Minibinder design against YciE

A lone glycine lies among the mostly long side chains of a largely helical site on YciE, a ferritin-like metal-binding protein from Actinomycetes. A helical minibinder of 87 residues was varied against this site. All structures and binding effects described here came from computational prediction, and none was measured in a laboratory.

Target sequence: MAIDNPSDLFLYELSGMYDAERKSNHLVGEMLNQAEHSPLAQILRAQQQQGQQKIQNIETCFAMMEMEPAEVPCATLDGMRAEFHAFTGQRPSIEAMEIYAVDAETKLAHYGIAGYRGLIDKALLMGEMQCAQILQTNLVQKQENAGTFERISHELGQRVAMSV

Starting binder sequence: SGNLTLEERIDLRAAGPSIMFRIFLYMEDNGIDVDDFFEKAEKEDPEEVLAPYLDKVGVEDEDERDASLDVFKDHLEAWRADVAAKQ

Structure prediction before any mutation:
């Protein structure tokens, strides 16, 4: 696809975020499998359900704009998944895996915050008010997630400090 | 109250899942089966099922308790979907 105008750029970037959200949810599932006996597992299961809603919200934006998602692989998420696989190859303890998963969720949230802010700005400039509102829902959820995983990181830190 | 800014509402809603995480830690530490907890909430009032655990982890603020209840209902929905998928 040639990128010759703001609408082409928006389609390119929305397609990239679509790929990113699908890969993010897959990565959360992989982390859940590694932590399935941890109390964190319930948090990650809920995250997967929330992730499906964010994916559907992007699909709704495409439908409202009468567009199809382009093939735009998100290399950032490919890298995060590769880093996760390299980390699991170090055979971490369950405690280390929990902390890693929380750190990864924090990065996923902030990547999404930056991405959605840019998409919303472009949707508004294009007069796509309903798409902007839907993407705002995803942005708010990413902002909530960033706060959540910061809080959980502190809880895990306190728990580790009290053990041994 | 409806006087919270967007940022304040986001922060309050971020607290809910972390409070739920503290409850899940409490259950692990005390040998409480998470599936039994969700099954009870399916049969009884979720607010009444959740309340003693909020007390145990020291959540006294009503806004935080309400946010935690909303998050708990989301967990209950996820649990229902998981149980249904295994049938």
């Amino acid at each position: 696809m040639a990128i010759d105008n703001p609408s082409d750029l928006f389609l390119y970037e929305l397609s990239g975020m679509y790929d990113a959200e699908r890969k993010s949810n897959h990565l959360v599932g992989e982390m859940l499998n590694q932590a399935e006996h941890s109390p964190l597992a319930q948090i990650l299961r809920a995250q997967q359900q929330q992730g499906q809603q964010k994916i559907q919200n992007i699909e709704t934006c495409f439908a409202m704009m009468e567009m199809e998602p382009a093939e735009v692989p998100c290399a950032t998420l490919d890298g995060m998944r590769a880093e996760f696989h390299a980390f699991t190859g170090q055979r971490p303890s369950i405690e280390a895996m929990e902390i890693y998963a929380v750190d990864a969720e924090t990065k996923l949230a902030h990547y999404g915050i930056a991405g959605y802010r840019g998409l919303i700005d472009k949707a508004l400039l294009m007069g796509e008010m309903q798409c902007a509102q839907i993407l705002q829902t995803n942005l708010v959820q990413k902002q909530e997630n960033a706060g959540t995983f910061e809080r959980i990181s502190h809880e895990l830190g306190q728990r580790v400090a009290m053990s041994v | 109250s409806g006087n919270l800014t967007l940022e304040e509402r986001i922060d309050l809603r971020a607290a809910g899942p972390s409070i739920m995480f503290r409850i899940f830690l409490y259950m692990e530490d005390n040998g409480i089966d998470v599936d039994d907890f969700f099954e009870k909430a399916e049969k009884e009032d979720p607010e009444e099922v959740l309340a003693p655990y909020l007390d145990k982890v020291g959540v006294e603020d009503e806004d935080e308790r309400d946010a935690s209840l909303d998050v708990f209902k989301d967990h209950l929905e996820a649990w229902r979907a998981d149980v249904a998928a295994k049938q």

In the starting model, the binder's first helix ran past that glycine, Gly147, and along the target's Glu144, Thr148, Arg151 and Glu155. Its second and fourth helices reached the target's Gln42. Each variant was built on the template, meaning the best design up to that point, and compared with it.

1. A14S added a hydroxyl to the binder's Ala14, a first-helix residue that lay against the target's Glu144 and Gly147 and hydrogen-bonded to Thr148 through its backbone. Relative to the template, the mutation was likely neutral for binding. Serine kept the Gly147 contact and the hydrogen bond but lost touch with Glu144. It was probably close enough to alanine in size to fit the same space. The template was unchanged.

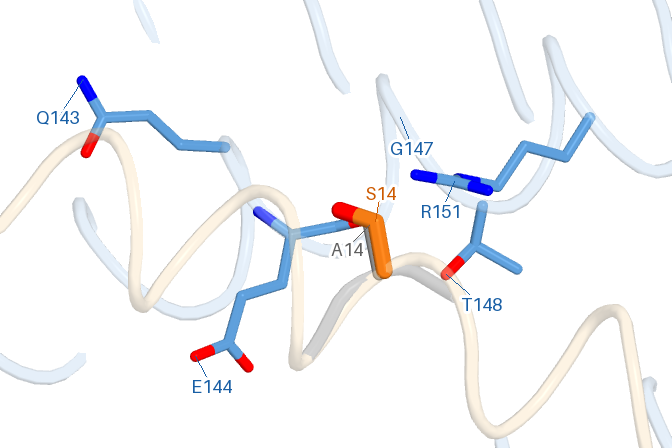
A14S beside the target's Glu144, Gly147 and Thr148, with the old side chain gray, the new one orange and target residues blue. These views use one predicted model apiece and draw its polar contacts as dashes; a bond that most other predictions lack is treated as absent in the text.

2. L6Q replaced the binder's Leu6, which sat near the start of the first helix and only grazed the target's Gln136. It was predicted to preserve the template's affinity. Glutamine brushed both Gln136 and Val140, and such marginal contact may explain why a polar side chain served as well as a hydrophobic one. Leucine stayed.

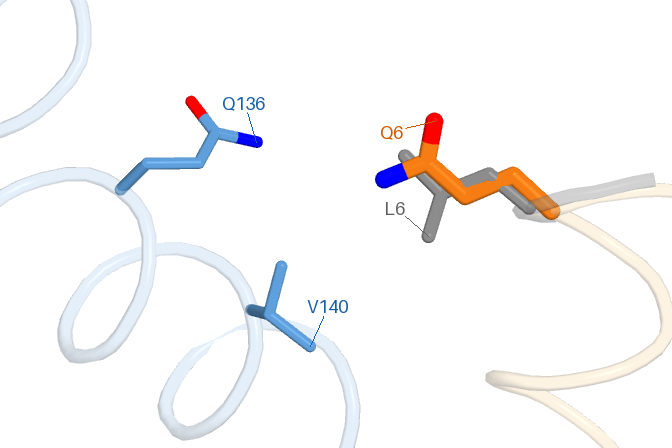
L6Q with the target's Gln136 and Val140.

3. A81T altered the binder's Ala81, in the fourth helix, which made glancing contact with the target's Gln49. Computationally, this variant bound comparably to the template. Threonine had no consistent contact with the target, and the binder's Val34 lost its contact with Gln42. Neither interaction seemed to carry much weight, and the mutation was not kept.

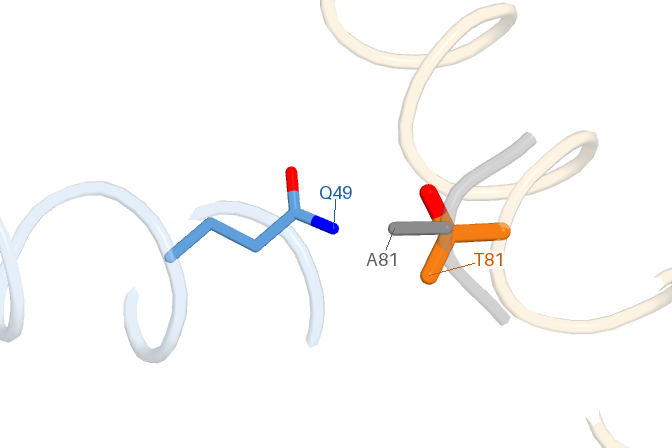
A81T with the target's Gln49.

4. A15H put an imidazole ring on the first helix in place of Ala15, which had just reached the target's Arg151. All told, the variant was predicted to bind more weakly than the template. Histidine rested more fully against Arg151, so added contact did not mean added affinity. The ring may have crowded an arginine already engaged by the binder's Asp11 and Ser18, although no lost contact confirmed this. Alanine was retained.

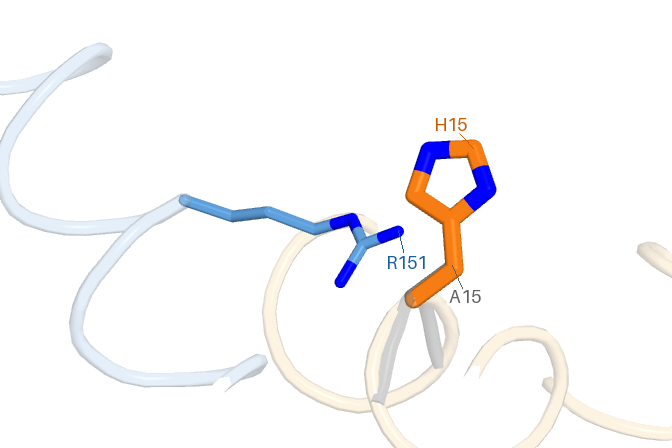
A15H with the target's Arg151.

5. S18G removed the side chain of the binder's Ser18, which lay against the target's Arg151 from the middle of the first helix. This binder fell far short of the template in predicted binding. Glycine gave up the Arg151 contact and only skimmed Ile152. Losing that packing, together with glycine's tendency to loosen a helix, could account for the large drop. Serine remained.

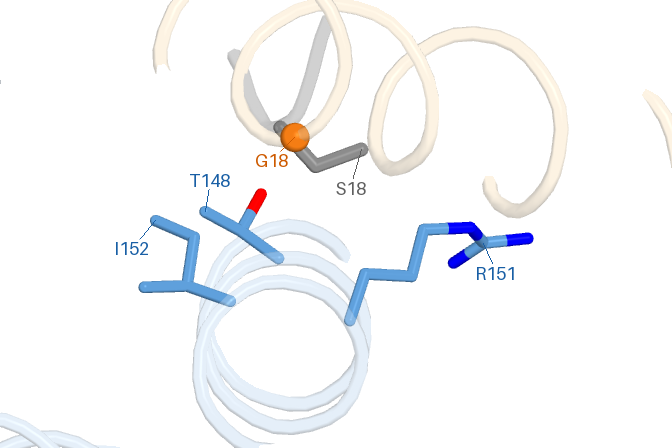
S18G with the target's Thr148, Arg151 and Ile152.

6. A14Y placed a large aromatic ring where the binder's Ala14 met the target's Glu144, Gly147 and Thr148. Relative to the template, it was likely very detrimental to binding. Tyrosine touched Glu144, Gly147 and Arg151, but the hydrogen bond to Thr148 disappeared, and the binder's Ile10 lost its hold on Val140, Gln143 and Glu144. Because glycine has no side chain, a partner helix can approach it closely, and the ring probably wedged the two helices apart. The variant was set aside.

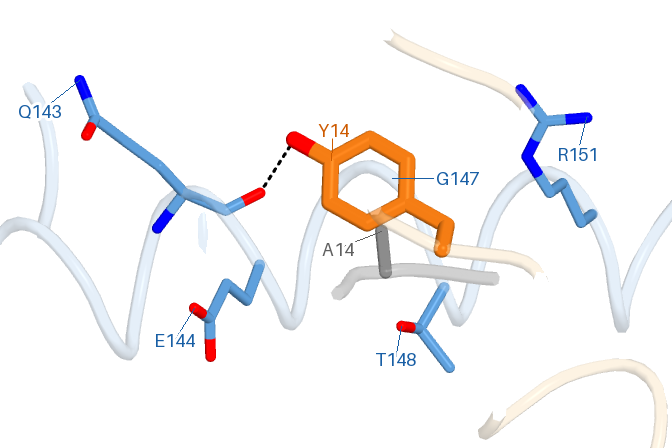
A14Y with the target's Glu144, Gly147, Thr148 and Arg151.

7. A14V gave the binder's Ala14, facing the target's Glu144, Gly147 and Thr148, a compact branched replacement. It was predicted to reduce affinity compared with the template, though less severely than tyrosine. Valine touched the same residues as tyrosine had, and the Thr148 hydrogen bond and the Ile10 contacts were again lost. Even two extra methyl groups appeared to be too much at this spot, so alanine stayed.

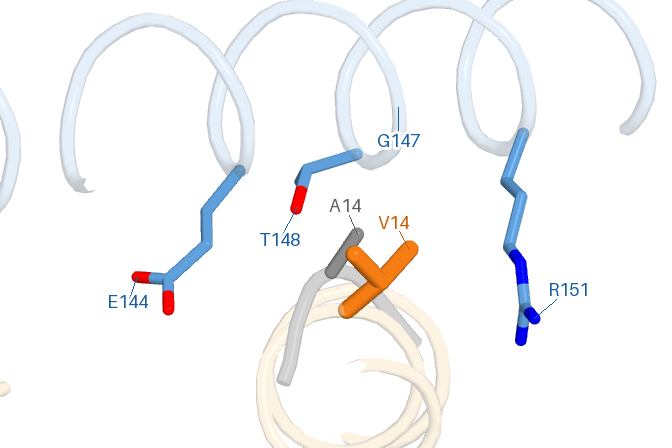
A14V with the target's Glu144, Gly147, Thr148 and Arg151.

8. H75L exchanged the binder's His75, which met the target's Gln42 and Ile43 from the fourth helix, for an aliphatic residue. Computationally, the variant bound more favorably than the template. Leucine touched the same partners, while the binder's Phe24 lost contact with Ile43. The gain plausibly came from covering hydrophobic Ile43 with a nonpolar side chain, which costs less to take out of water than histidine and also favors a helix. The H75L variant became the template.

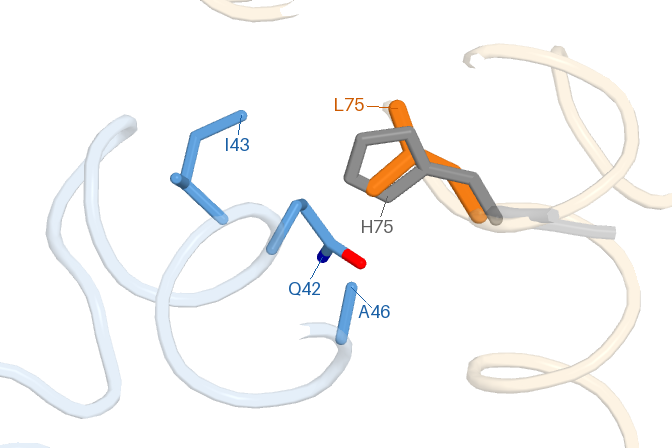
H75L with the target's Gln42, Ile43 and Ala46.

9. P17S replaced the binder's Pro17, which sat within the first helix against the target's Thr148. Overall, the variant was predicted to bind more strongly than the H75L template. Serine kept the Thr148 contact, but the binder's Arg13 lost its salt bridge to Glu144, and Ala14 lost both its Glu144 contact and its hydrogen bond to Thr148. These contacts did not explain the gain. One possibility is that restoring the backbone NH that proline lacks let the helix settle into a better shape. P17S/H75L became the template.

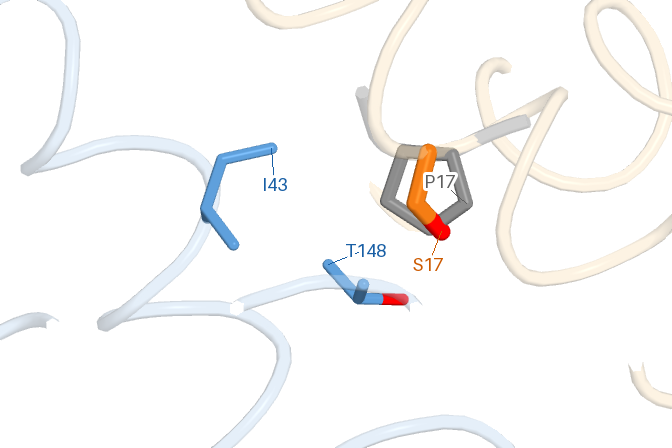
P17S with the target's Ile43 and Thr148.

10. D29E lengthened the binder's Asp29, which formed a salt bridge with the target's Arg159 from the far end of the first helix. The resulting binder matched the template in predicted binding. Glutamate kept the charge but made no lasting contact with the target. The bridge therefore seemed dispensable, as ion pairs at the wet rim of an interface often are. Aspartate was retained.

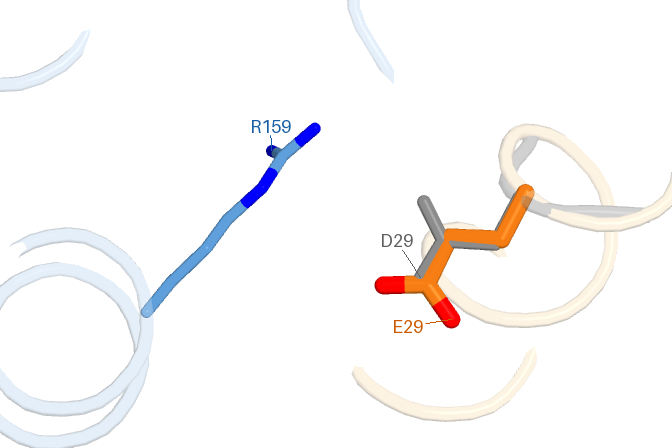
D29E with the target's Arg159.

11. A14P introduced a proline at the binder's Ala14, which in this template rested only on the target's Gly147. The mutation was likely detrimental to binding relative to the template. Proline touched Glu144, Gly147 and Thr148, but the binder's Ile10 came away from Val140 and Glu144, and Asp11 lost its salt bridge to Arg151. As with tyrosine and valine, extra bulk seemed to displace the preceding helical turn, and proline may also have distorted the backbone. It was not adopted.

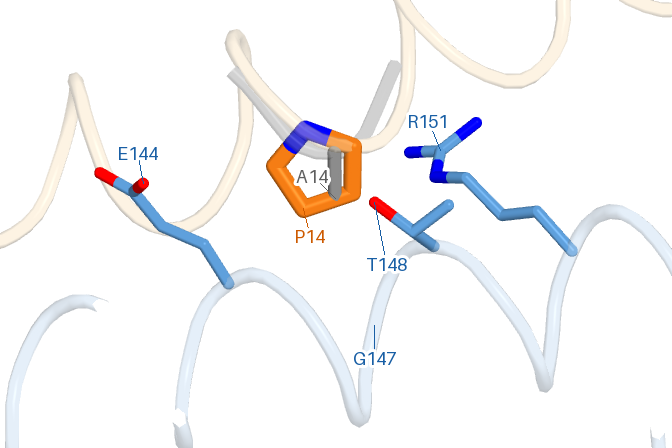
A14P with the target's Glu144, Gly147 and Thr148.

12. L25M substituted a more flexible chain for the binder's Leu25, a first-helix residue touching the target's Pro39 and Arg159. It was predicted to leave the template's affinity about the same. Methionine reached both partners, presumably because it offers a similar amount of nonpolar surface. The template kept leucine.

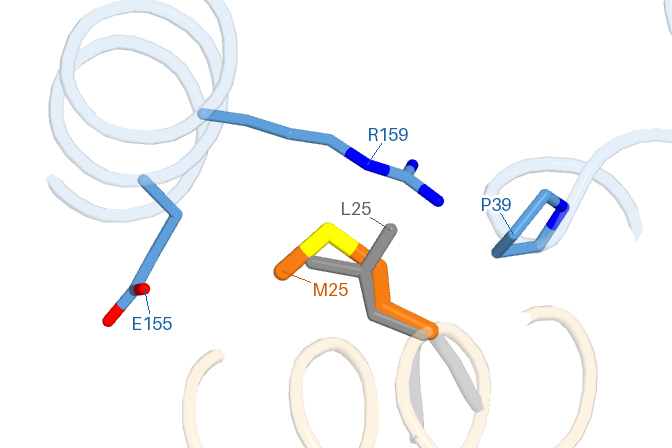
L25M with the target's Pro39 and Arg159.

13. A14S was tried again, now on the P17S/H75L template, where the binder's Ala14 lay against the target's Gly147. In the calculation, the variant bound about as well as the template. Serine held the Gly147 contact and added a hydrogen bond to the backbone of Glu144. That bond may only have repaid the cost of stripping water from the hydroxyl. Small size again looked like the main requirement, and alanine stayed.

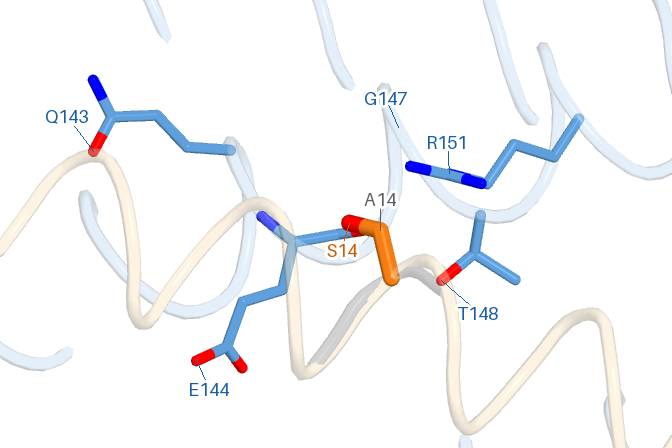
A14S with the target's Glu144, Gly147 and Thr148.

14. L25E put a negative charge where the binder's Leu25 touched the target's Pro39 and Arg159. On balance, the variant was predicted to bind no differently from the template. Glutamate kept both contacts and formed a salt bridge with Arg159, but it also came near the target's like-charged Glu155. Attraction and repulsion may have cancelled, or the position may simply accept a range of long side chains. The mutation was not carried forward.

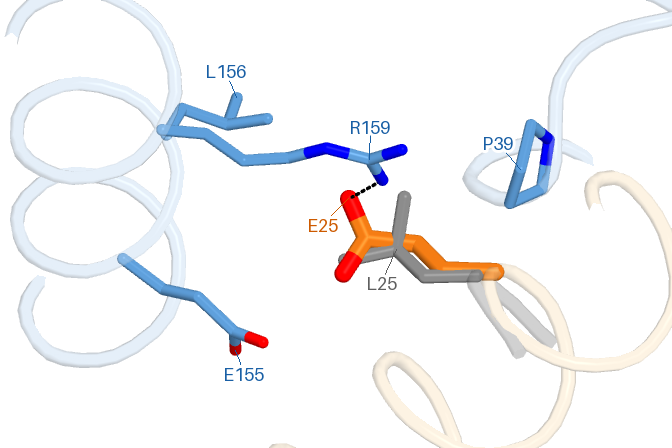
L25E with the target's Pro39, Glu155 and Arg159.

15. F21W enlarged the binder's Phe21, which reached from the first helix into a mostly hydrophobic patch formed by the target's Pro39, Leu40, Ile43, Ile152, Glu155 and Leu156. This binder was on a par with the template in predicted binding. Tryptophan touched the same residues, suggesting that the patch had room for a larger ring but offered nothing more for it. Phenylalanine was kept.

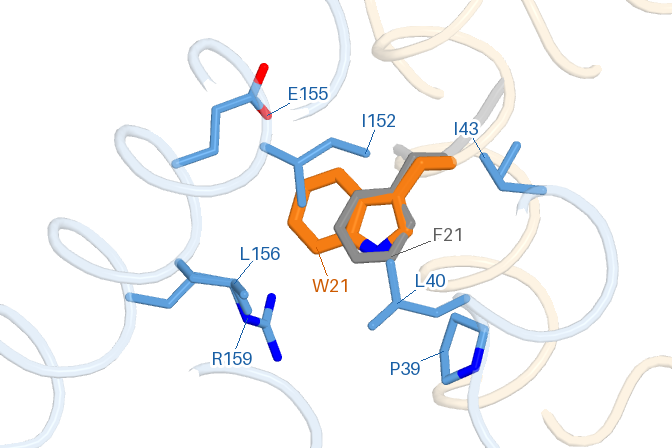
F21W with the target's Pro39, Leu40, Ile43, Ile152, Glu155 and Leu156.

The best design overall was P17S/H75L, which had a confidently modelled interface and was predicted to bind far better than the starting binder. In its final model, Leu75 lay mainly against the target's Ile43. Further along the binder's fourth helix, Ala78 touched the target's Arg45 and Ala46, and Asp82 formed a salt bridge with Arg45.

Final binder sequence: SGNLTLEERIDLRAAGSSIMFRIFLYMEDNGIDVDDFFEKAEKEDPEEVLAPYLDKVGVEDEDERDASLDVFKDLLEAWRADVAAKQ

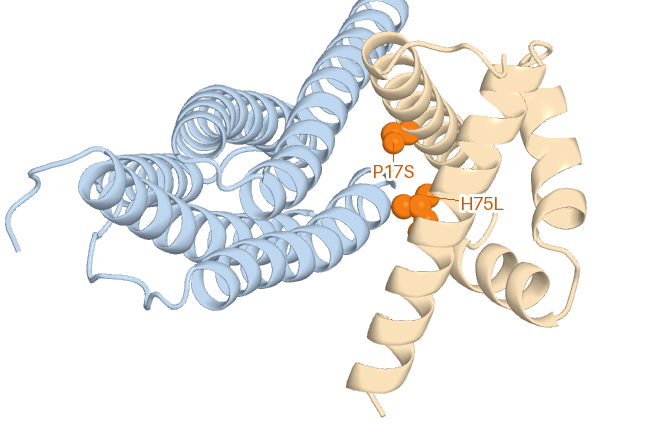
The whole final complex, with the target pale blue, the binder pale orange and the side chains changed by P17S/H75L as orange spheres.

Against this target, the predictions favored a closely fitting first helix. Binder position 14 needed alanine or serine opposite the target's Gly147, apparently so that Ile10 could stay against Val140, Gln143 and Glu144. Position 17 did better with serine than proline beside Thr148. Near Arg151, serine was preferred to glycine at position 18, and alanine to histidine at position 15. Either phenylalanine or tryptophan at position 21 covered the patch around Leu40, Ile152 and Leu156, and on the fourth helix, leucine at position 75 suited Ile43 better than histidine did.

Binder positions 6, 25, 29 and 81 tolerated the mutations tried, and gaining or losing a salt bridge to the target's Arg159 made no clear predicted difference. The models argued chiefly against bulk or branching opposite Gly147, proline at positions 14 and 17, and glycine at position 18.